# A nanobody against an HPr domain

The target is an HPr domain-containing protein, possibly represented here by a single domain. Its site combines a largely hydrophobic helical surface, a neighbouring strand and a loop bearing charged side chains.

Target sequence: MKERKIRLQSVEDAKNFVKVTTECDFDVDLCDNSIIIDAKSIIGVLSMDLRHVLMVRYYGENEALEAFLDNHMNGIVKIA

Starting nanobody (VHH), 121 residues: QVQLVESGGGLVQPGGSLRLSCAASGFTFEDYADYWVRQPPGKGLEWVSGINTIIGETIYADSVEGRFTIIRDNDKKMVYLQMTSLKTEDTAVYYCAKGVKSSSGRVKFYEGQGTQVTVSS

A model of the two together, with the target as the first chain:
Amino acid sequence: MKERKIRLQSVEDAKNFVKVTTECDFDVDLCDNSIIIDAKSIIGVLSMDLRHVLMVRYYGENEALEAFLDNHMNGIVKIA
Amino acid sequence: QVQLVESGGGLVQPGGSLRLSCAASGFTFEDYADYWVRQPPGKGLEWVSGINTIIGETIYADSVEGRFTIIRDNDKKMVYLQMTSLKTEDTAVYYCAKGVKSSSGRVKFYEGQGTQVTVSS
Repeated sequence: MKERKIRLQSVEDAKNFVKVTTECDFDVDLCDNSIIIDAKSIIGVLSMDLRHVLMVRYYGENEALEAFLDNHMNGIVKIA
Repeated sequence: QVQLVESGGGLVQPGGSLRLSCAASGFTFEDYADYWVRQPPGKGLEWVSGINTIIGETIYADSVEGRFTIIRDNDKKMVYLQMTSLKTEDTAVYYCAKGVKSSSGRVKFYEGQGTQVTVSS
């Protein structure tokens, strides 16, 4: 099981996250303290407190997911 | 058994106002969030506005901020979307949705059947 931290700073970040999670063959959870939601649900992701650093939990591998998480761990997405 | 029923949609002219209502029933667990989404003709669902009950903050999509207001009345189990300065691009079926947290911490989302809003001159 992998657990990765993420910060989604906007509605657009949340939309892009769900686009990536829906491509995964495996379930992805998004967690904050005692709250757990399905990370493939745009409604669920947008219901989280996006001011917080959130926890992403999953079993599996997906290159796009790993890249997305790497780029959003500190809450900054850089587009060159 | 959770049920959500939207109402208040209709035909309005650009610049007009509408107030959508969402009646909620059947809840026995802790409410987590309330929000409105919409589906414009021939497009996917678009998130509009929400309230997180734990923090009590309201949030809005950029396209509606300053024009729409989400309102919750816990006593009546009602959620409203007050819409003003309506534009033709606001034409959509509007759905209310509610997240309910279980004792395990997992949130389950429920949504209604929708109410049509048409903004046309």

All structures and effects here are computed predictions, and none has been confirmed by experiment. Numbering runs sequentially along each chain rather than by an antibody scheme. Target residues are marked as such; all others are the binder's. Each variant is made from, and compared with, the baseline: the best design so far.

## The helical surface

What does Tyr32Leu/Tyr35Phe do?

Prediction: The pair is predicted to boost binding greatly and becomes the baseline. Leu32 keeps tyrosine's contact with target Ile35 but loses its packing and hydrogen bond with target Ser47. Phe35 still meets target Ile43 and adds target Leu46. Elsewhere, Trp47 reaches target Ile42, while Glu57 loses its salt bridge to target Arg51. Removing the hydroxyl at 35 plausibly suits this nonpolar patch, though neither mutation is tested alone.

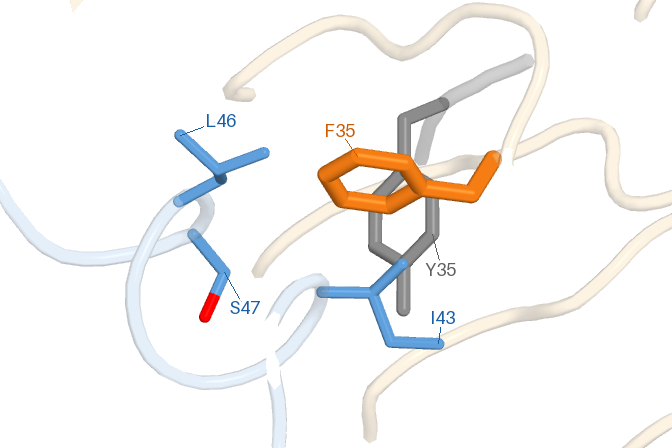
Tyr35Phe beside target Ile43, Leu46 and Ser47, with the old side chain gray, the new one orange and target residues blue. In every panel, a dashed line is a polar contact in that particular model; a bond that most other predictions lack is treated as absent in the text.

How does Ile55Gln/Phe109Met fare?

Prediction: It is predicted to destabilize the complex severely and is dropped. In the baseline, Ile55 rests against target Arg51, and Phe109 covers target Ile43 and Gly44. The variant cannot be placed reliably, so its contacts are unknown. Flexible methionine may cover the flat surface at a glycine less well than a ring does.

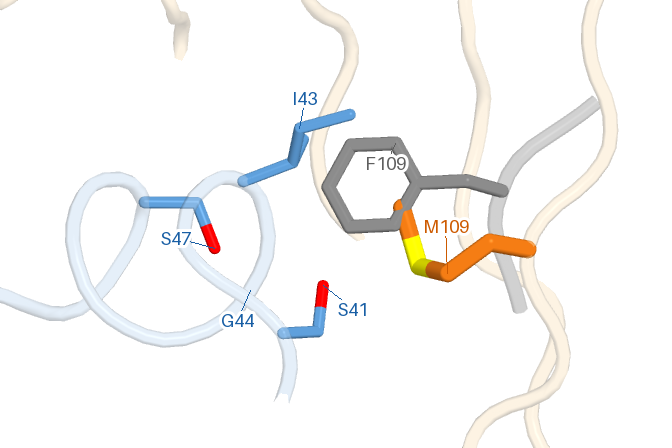
Phe109Met with target Ser41, Ile43, Gly44 and Ser47.

## The charged loop and its surroundings

What follows from Ile54Thr/Lys101Asn?

Prediction: These mutations are predicted to diminish binding, so the baseline stands. Ile54 only grazes the target, whereas Thr54 contacts target Asp49 and hydrogen-bonds to the backbone of target Leu50. Asn101, however, loses lysine's hydrogen bond to target Ser34. Arg106's salt bridge to target Asp29 and Val107's backbone bond to target Ile36 also disappear. Losses along the strand may outweigh gains at the loop.

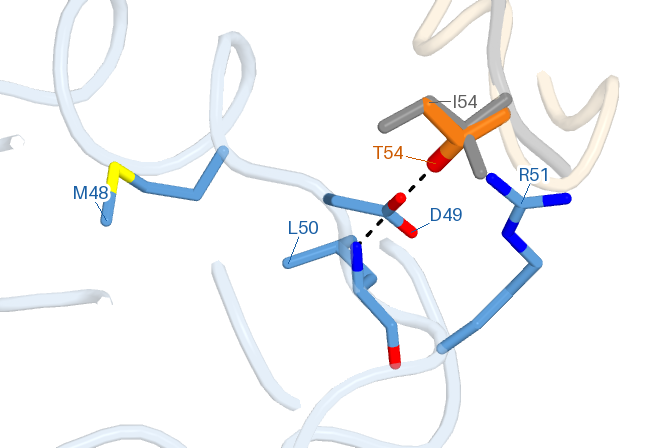
Ile54Thr with target Met48, Asp49, Leu50 and Arg51, the old binder overlaid on the new pose.

What about Ile55Trp/Lys101Val?

Prediction: This variant is predicted to stabilize the complex, and both mutations carry forward. Trp55 retains isoleucine's contact with target Arg51 and adds packing and a hydrogen bond with target Asp49. Val101 gives up the bond to target Ser34 and finds no steady partner. The broad indole, with its NH donor, seems the likelier contributor.

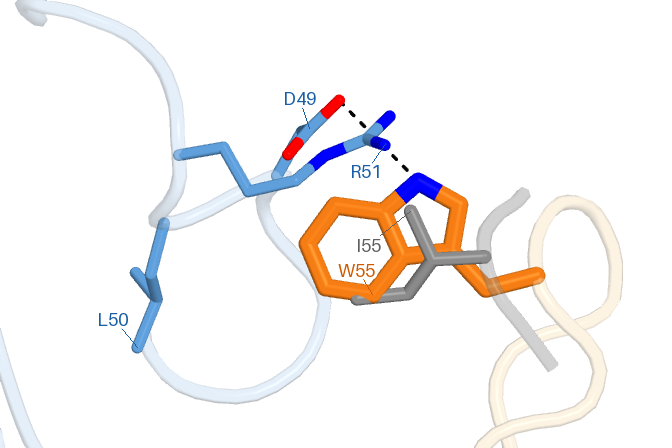
Ile55Trp beside target Asp49, Leu50 and Arg51.

## Where helix and loop meet

What happens with Phe35Tyr/Trp55Ile?

Prediction: Restoring these starting residues is predicted to diminish binding sharply, and the baseline stays. Phe35 lies against target Ile43, Leu46 and Ser47, and Trp55 against the target loop; the variant has no dependable pose. Burying a hydroxyl while shrinking the loop contact could be costly, although the starting design docks with both residues.

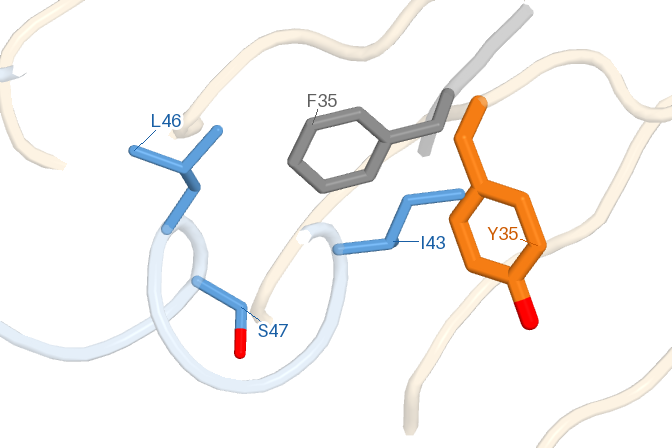
Phe35Tyr with target Ile43, Leu46 and Ser47.

How does Leu32Tyr/Phe109Trp compare?

Prediction: It is predicted to boost binding and becomes the baseline. Leu32 by now touches only target Ser47; Tyr32 also hydrogen-bonds to that residue's backbone and reaches target Ile35. Trp109 keeps phenylalanine's contacts with target Ile43 and Gly44 and extends to target Ser47. Val101 now meets target Ile35. Both larger side chains may help by enclosing the end of the helix.

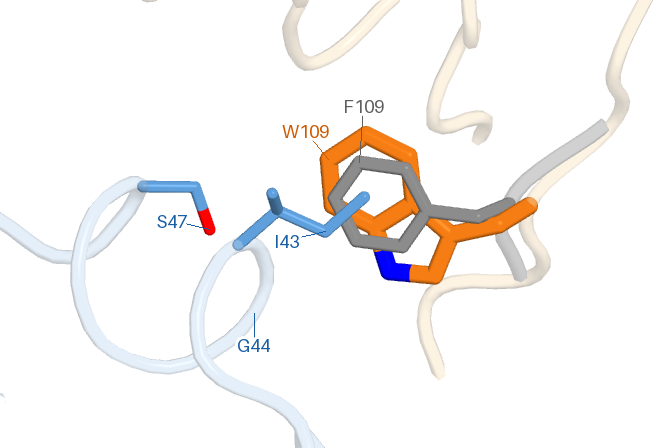
Phe109Trp beside target Ile43, Gly44 and Ser47.

## The rim

What does Asp34Met/Ser104Gln change?

Prediction: The pair is predicted to destabilize the complex greatly and is discarded. Asp34 has no steady target partner, and Ser104 only brushes target Ser34 and Ile36, yet the variant's placement becomes uncertain. The contacts do not explain this result.

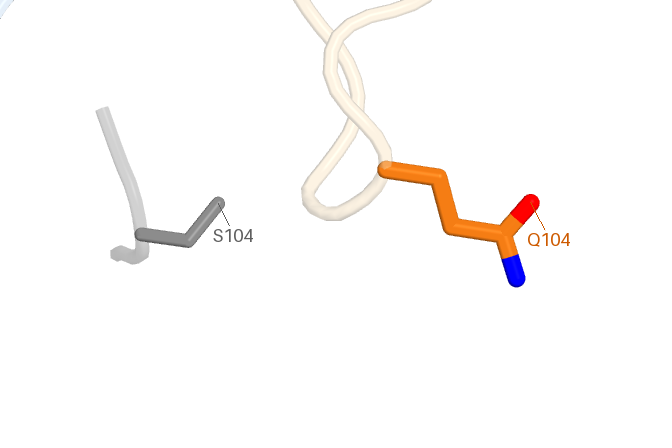
Ser104Gln, with the variant overlaid on the earlier pose and no target residue near enough to draw.

What is the effect of Glu57Thr/Lys108Asn?

Prediction: Binding is predicted to stay about the same, and the baseline is retained. Neither position steadily contacts the target before or after, which may be why both charges are dispensable. Tyr32 gains a hydrogen bond to target Ser47 without evident benefit.

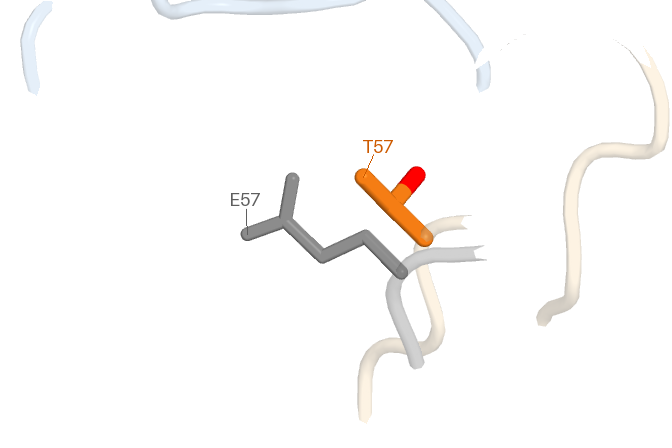
Glu57Thr, with no target residue near enough to draw.

## Around target Ser47

How does Tyr32Pro/Phe35Thr fare?

Prediction: It is predicted to diminish binding greatly and is set aside. The baseline's rings touch target Ile35, Ile43, Leu46 and Ser47, while their replacements yield no trustworthy pose. These smaller residues probably cover less surface, and proline cannot reproduce tyrosine's hydrogen bond.

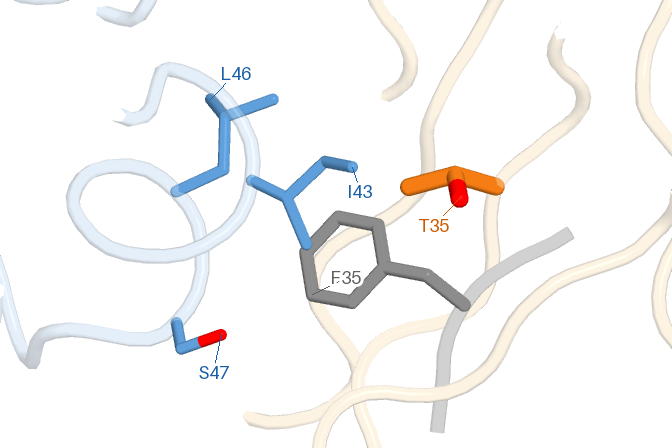
Phe35Thr with target Ile43, Leu46 and Ser47.

What comes of Tyr32Lys/Trp55Tyr?

Prediction: These mutations are predicted to destabilize the complex severely; neither is kept. In the baseline, Tyr32 spans target Ile35 and Ser47, and Trp55 now lies on target Met48 and Asp49. The new contacts cannot be assigned. Charge at 32, a smaller ring at 55, or both could be responsible.

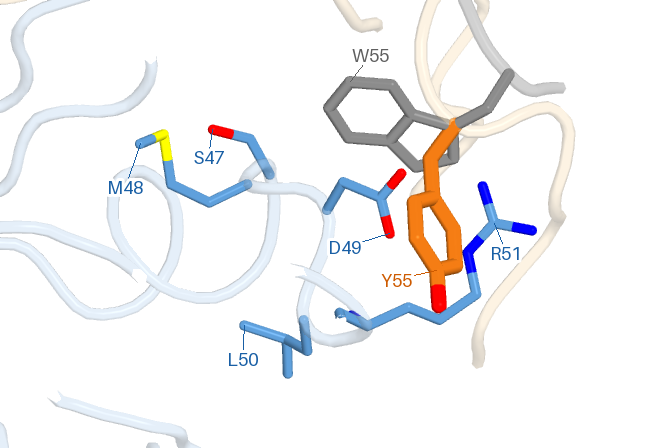
Trp55Tyr with target Ser47 through Arg51, the variant overlaid on the earlier pose.

## The strand edge

What does Gly105Arg/Arg106Tyr do?

Prediction: The variant is predicted to diminish binding steeply and is dropped. Gly105 pairs backbone to backbone with target Ile36, and Arg106 forms a salt bridge with target Asp29. No reliable arrangement emerges after mutation. Tyrosine lacks the charge for that bridge, and a side chain at 105 may disturb the pairing.

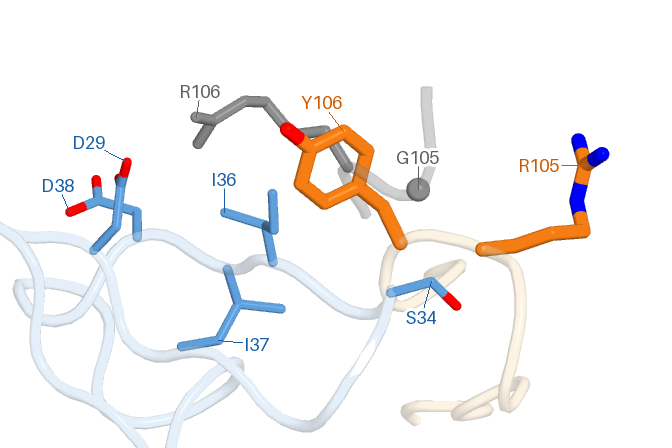
Gly105Arg/Arg106Tyr with target Asp29, Ser34, Ile36, Ile37 and Asp38.

## Across the helix and loop

How does Phe35Tyr/Trp55Thr compare?

Prediction: It is predicted to destabilize the complex greatly, leaving the baseline in place. Phe35's helix contacts and Trp55's loop contacts give way to an uncertain pose. This echoes Phe35Tyr/Trp55Ile, but again the added hydroxyl cannot be separated from the lost indole.

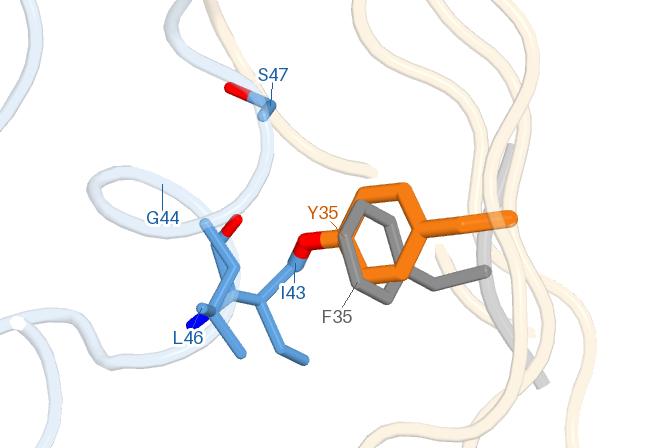
Phe35Tyr beside target Ile43, Gly44, Leu46 and Ser47.

What happens with Asn52Asp/Ser104Gly?

Prediction: This pair is predicted to diminish binding sharply and is not kept. Asn52 hydrogen-bonds to the backbone of target Ser47, and Ser104 skims the target strand; neither replacement holds a steady contact. Aspartate lacks asparagine's amide donor, a plausible cause, though glycine may also loosen its own loop.

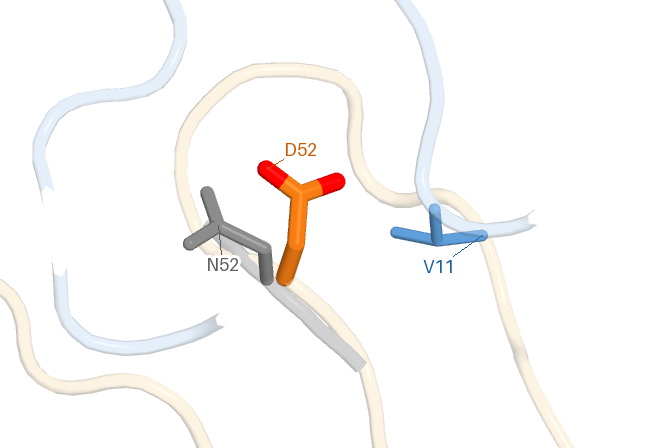
Asn52Asp with target Val11, the old binder overlaid on the new pose.

What about Tyr32Glu/Trp55Tyr?

Prediction: The mutations are predicted to destabilize the complex severely, so the baseline holds. Without a credible pose, the fate of Tyr32's bond to target Ser47 and Trp55's loop packing is unknown. Either charge may be unwelcome at 32, but both charged variants share Trp55Tyr, which could explain both results.

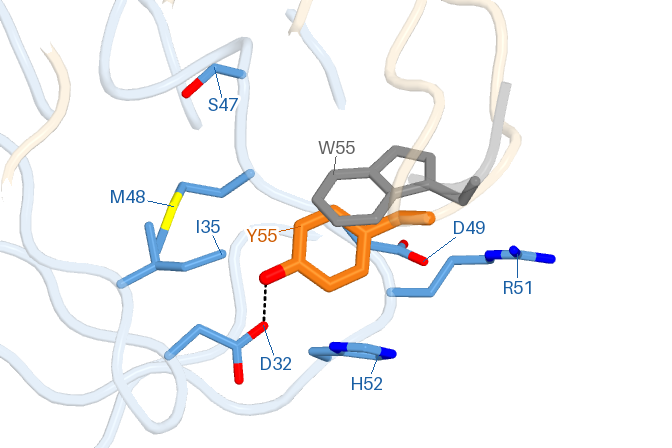
Trp55Tyr with target residues including Ser47, Met48, Asp49 and Arg51.

What follows from Trp55Thr/Trp109Phe?

Prediction: It is predicted to diminish binding greatly and is discarded. Trp55 covers target Met48 and Asp49, and Trp109 covers target Ile43, Gly44 and Ser47; their replacements cannot be positioned with confidence. Earlier baselines accommodate Phe109, so suspicion falls more on Thr55.

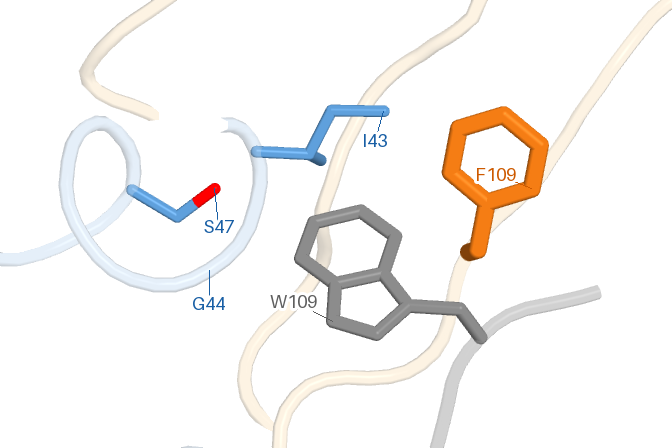
Trp109Phe with target Ile43, Gly44 and Ser47.

What is the effect of Phe35Pro/Val101Asn?

Prediction: The variant is predicted to destabilize the complex drastically and is dropped. Phe35 sits on the target helix and Val101 on target Ile35, while the new contacts are unresolved. Proline removes the ring and may distort the binder's strand, and polar asparagine may be a poor partner for isoleucine.

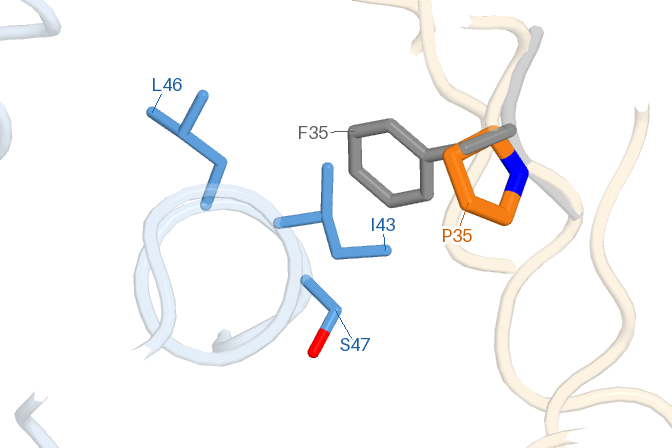
Phe35Pro with target Ile43, Leu46 and Ser47, the variant overlaid on the earlier pose.

## The whole interface

The best design is the baseline reached with Leu32Tyr/Phe109Trp. Since position 32 returns to tyrosine, it differs from the start by Tyr35Phe/Ile55Trp/Lys101Val/Phe109Trp. Together these are predicted to boost binding greatly, with moderate confidence in the modelled interface.

Final sequence: QVQLVESGGGLVQPGGSLRLSCAASGFTFEDYADFWVRQPPGKGLEWVSGINTIWGETIYADSVEGRFTIIRDNDKKMVYLQMTSLKTEDTAVYYCAKGVVSSSGRVKWYEGQGTQVTVSS

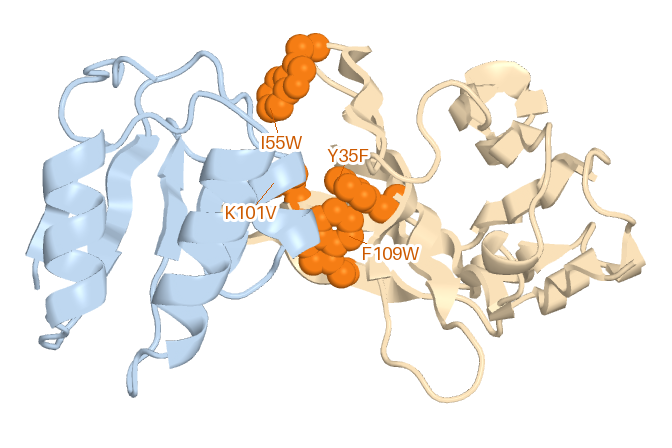
The final complex, with the target pale blue, the binder pale orange and side chains that differ from the start as orange spheres.

The predictions favor aromatic cover over the target's helical surface: Phe35 on target Ile43, Leu46 and Ser47, Trp109 over target Gly44, and Trp47 on target Val11, Ile42 and Leu46. They also favor a large ring, Trp55, on target Met48 and Asp49. Ile59 and Val101 add smaller nonpolar contacts.

Polar anchors complete the modelled fit. Tyr32 and Asn52 supply hydrogen bonds to the backbone of target Ser47, Gly105 and Val107 pair with the backbone of target Ile36, and Arg106 offers a positive charge to target Asp29.

Because mutations come in pairs, individual preferences remain inferences. The predictions tolerate polar replacements at 57 and 108, but argue against polar residues or proline at 35, charge or proline at 32, smaller side chains at 55 or 109, an acid at 52, and changes to Asp34 or positions 104 to 106.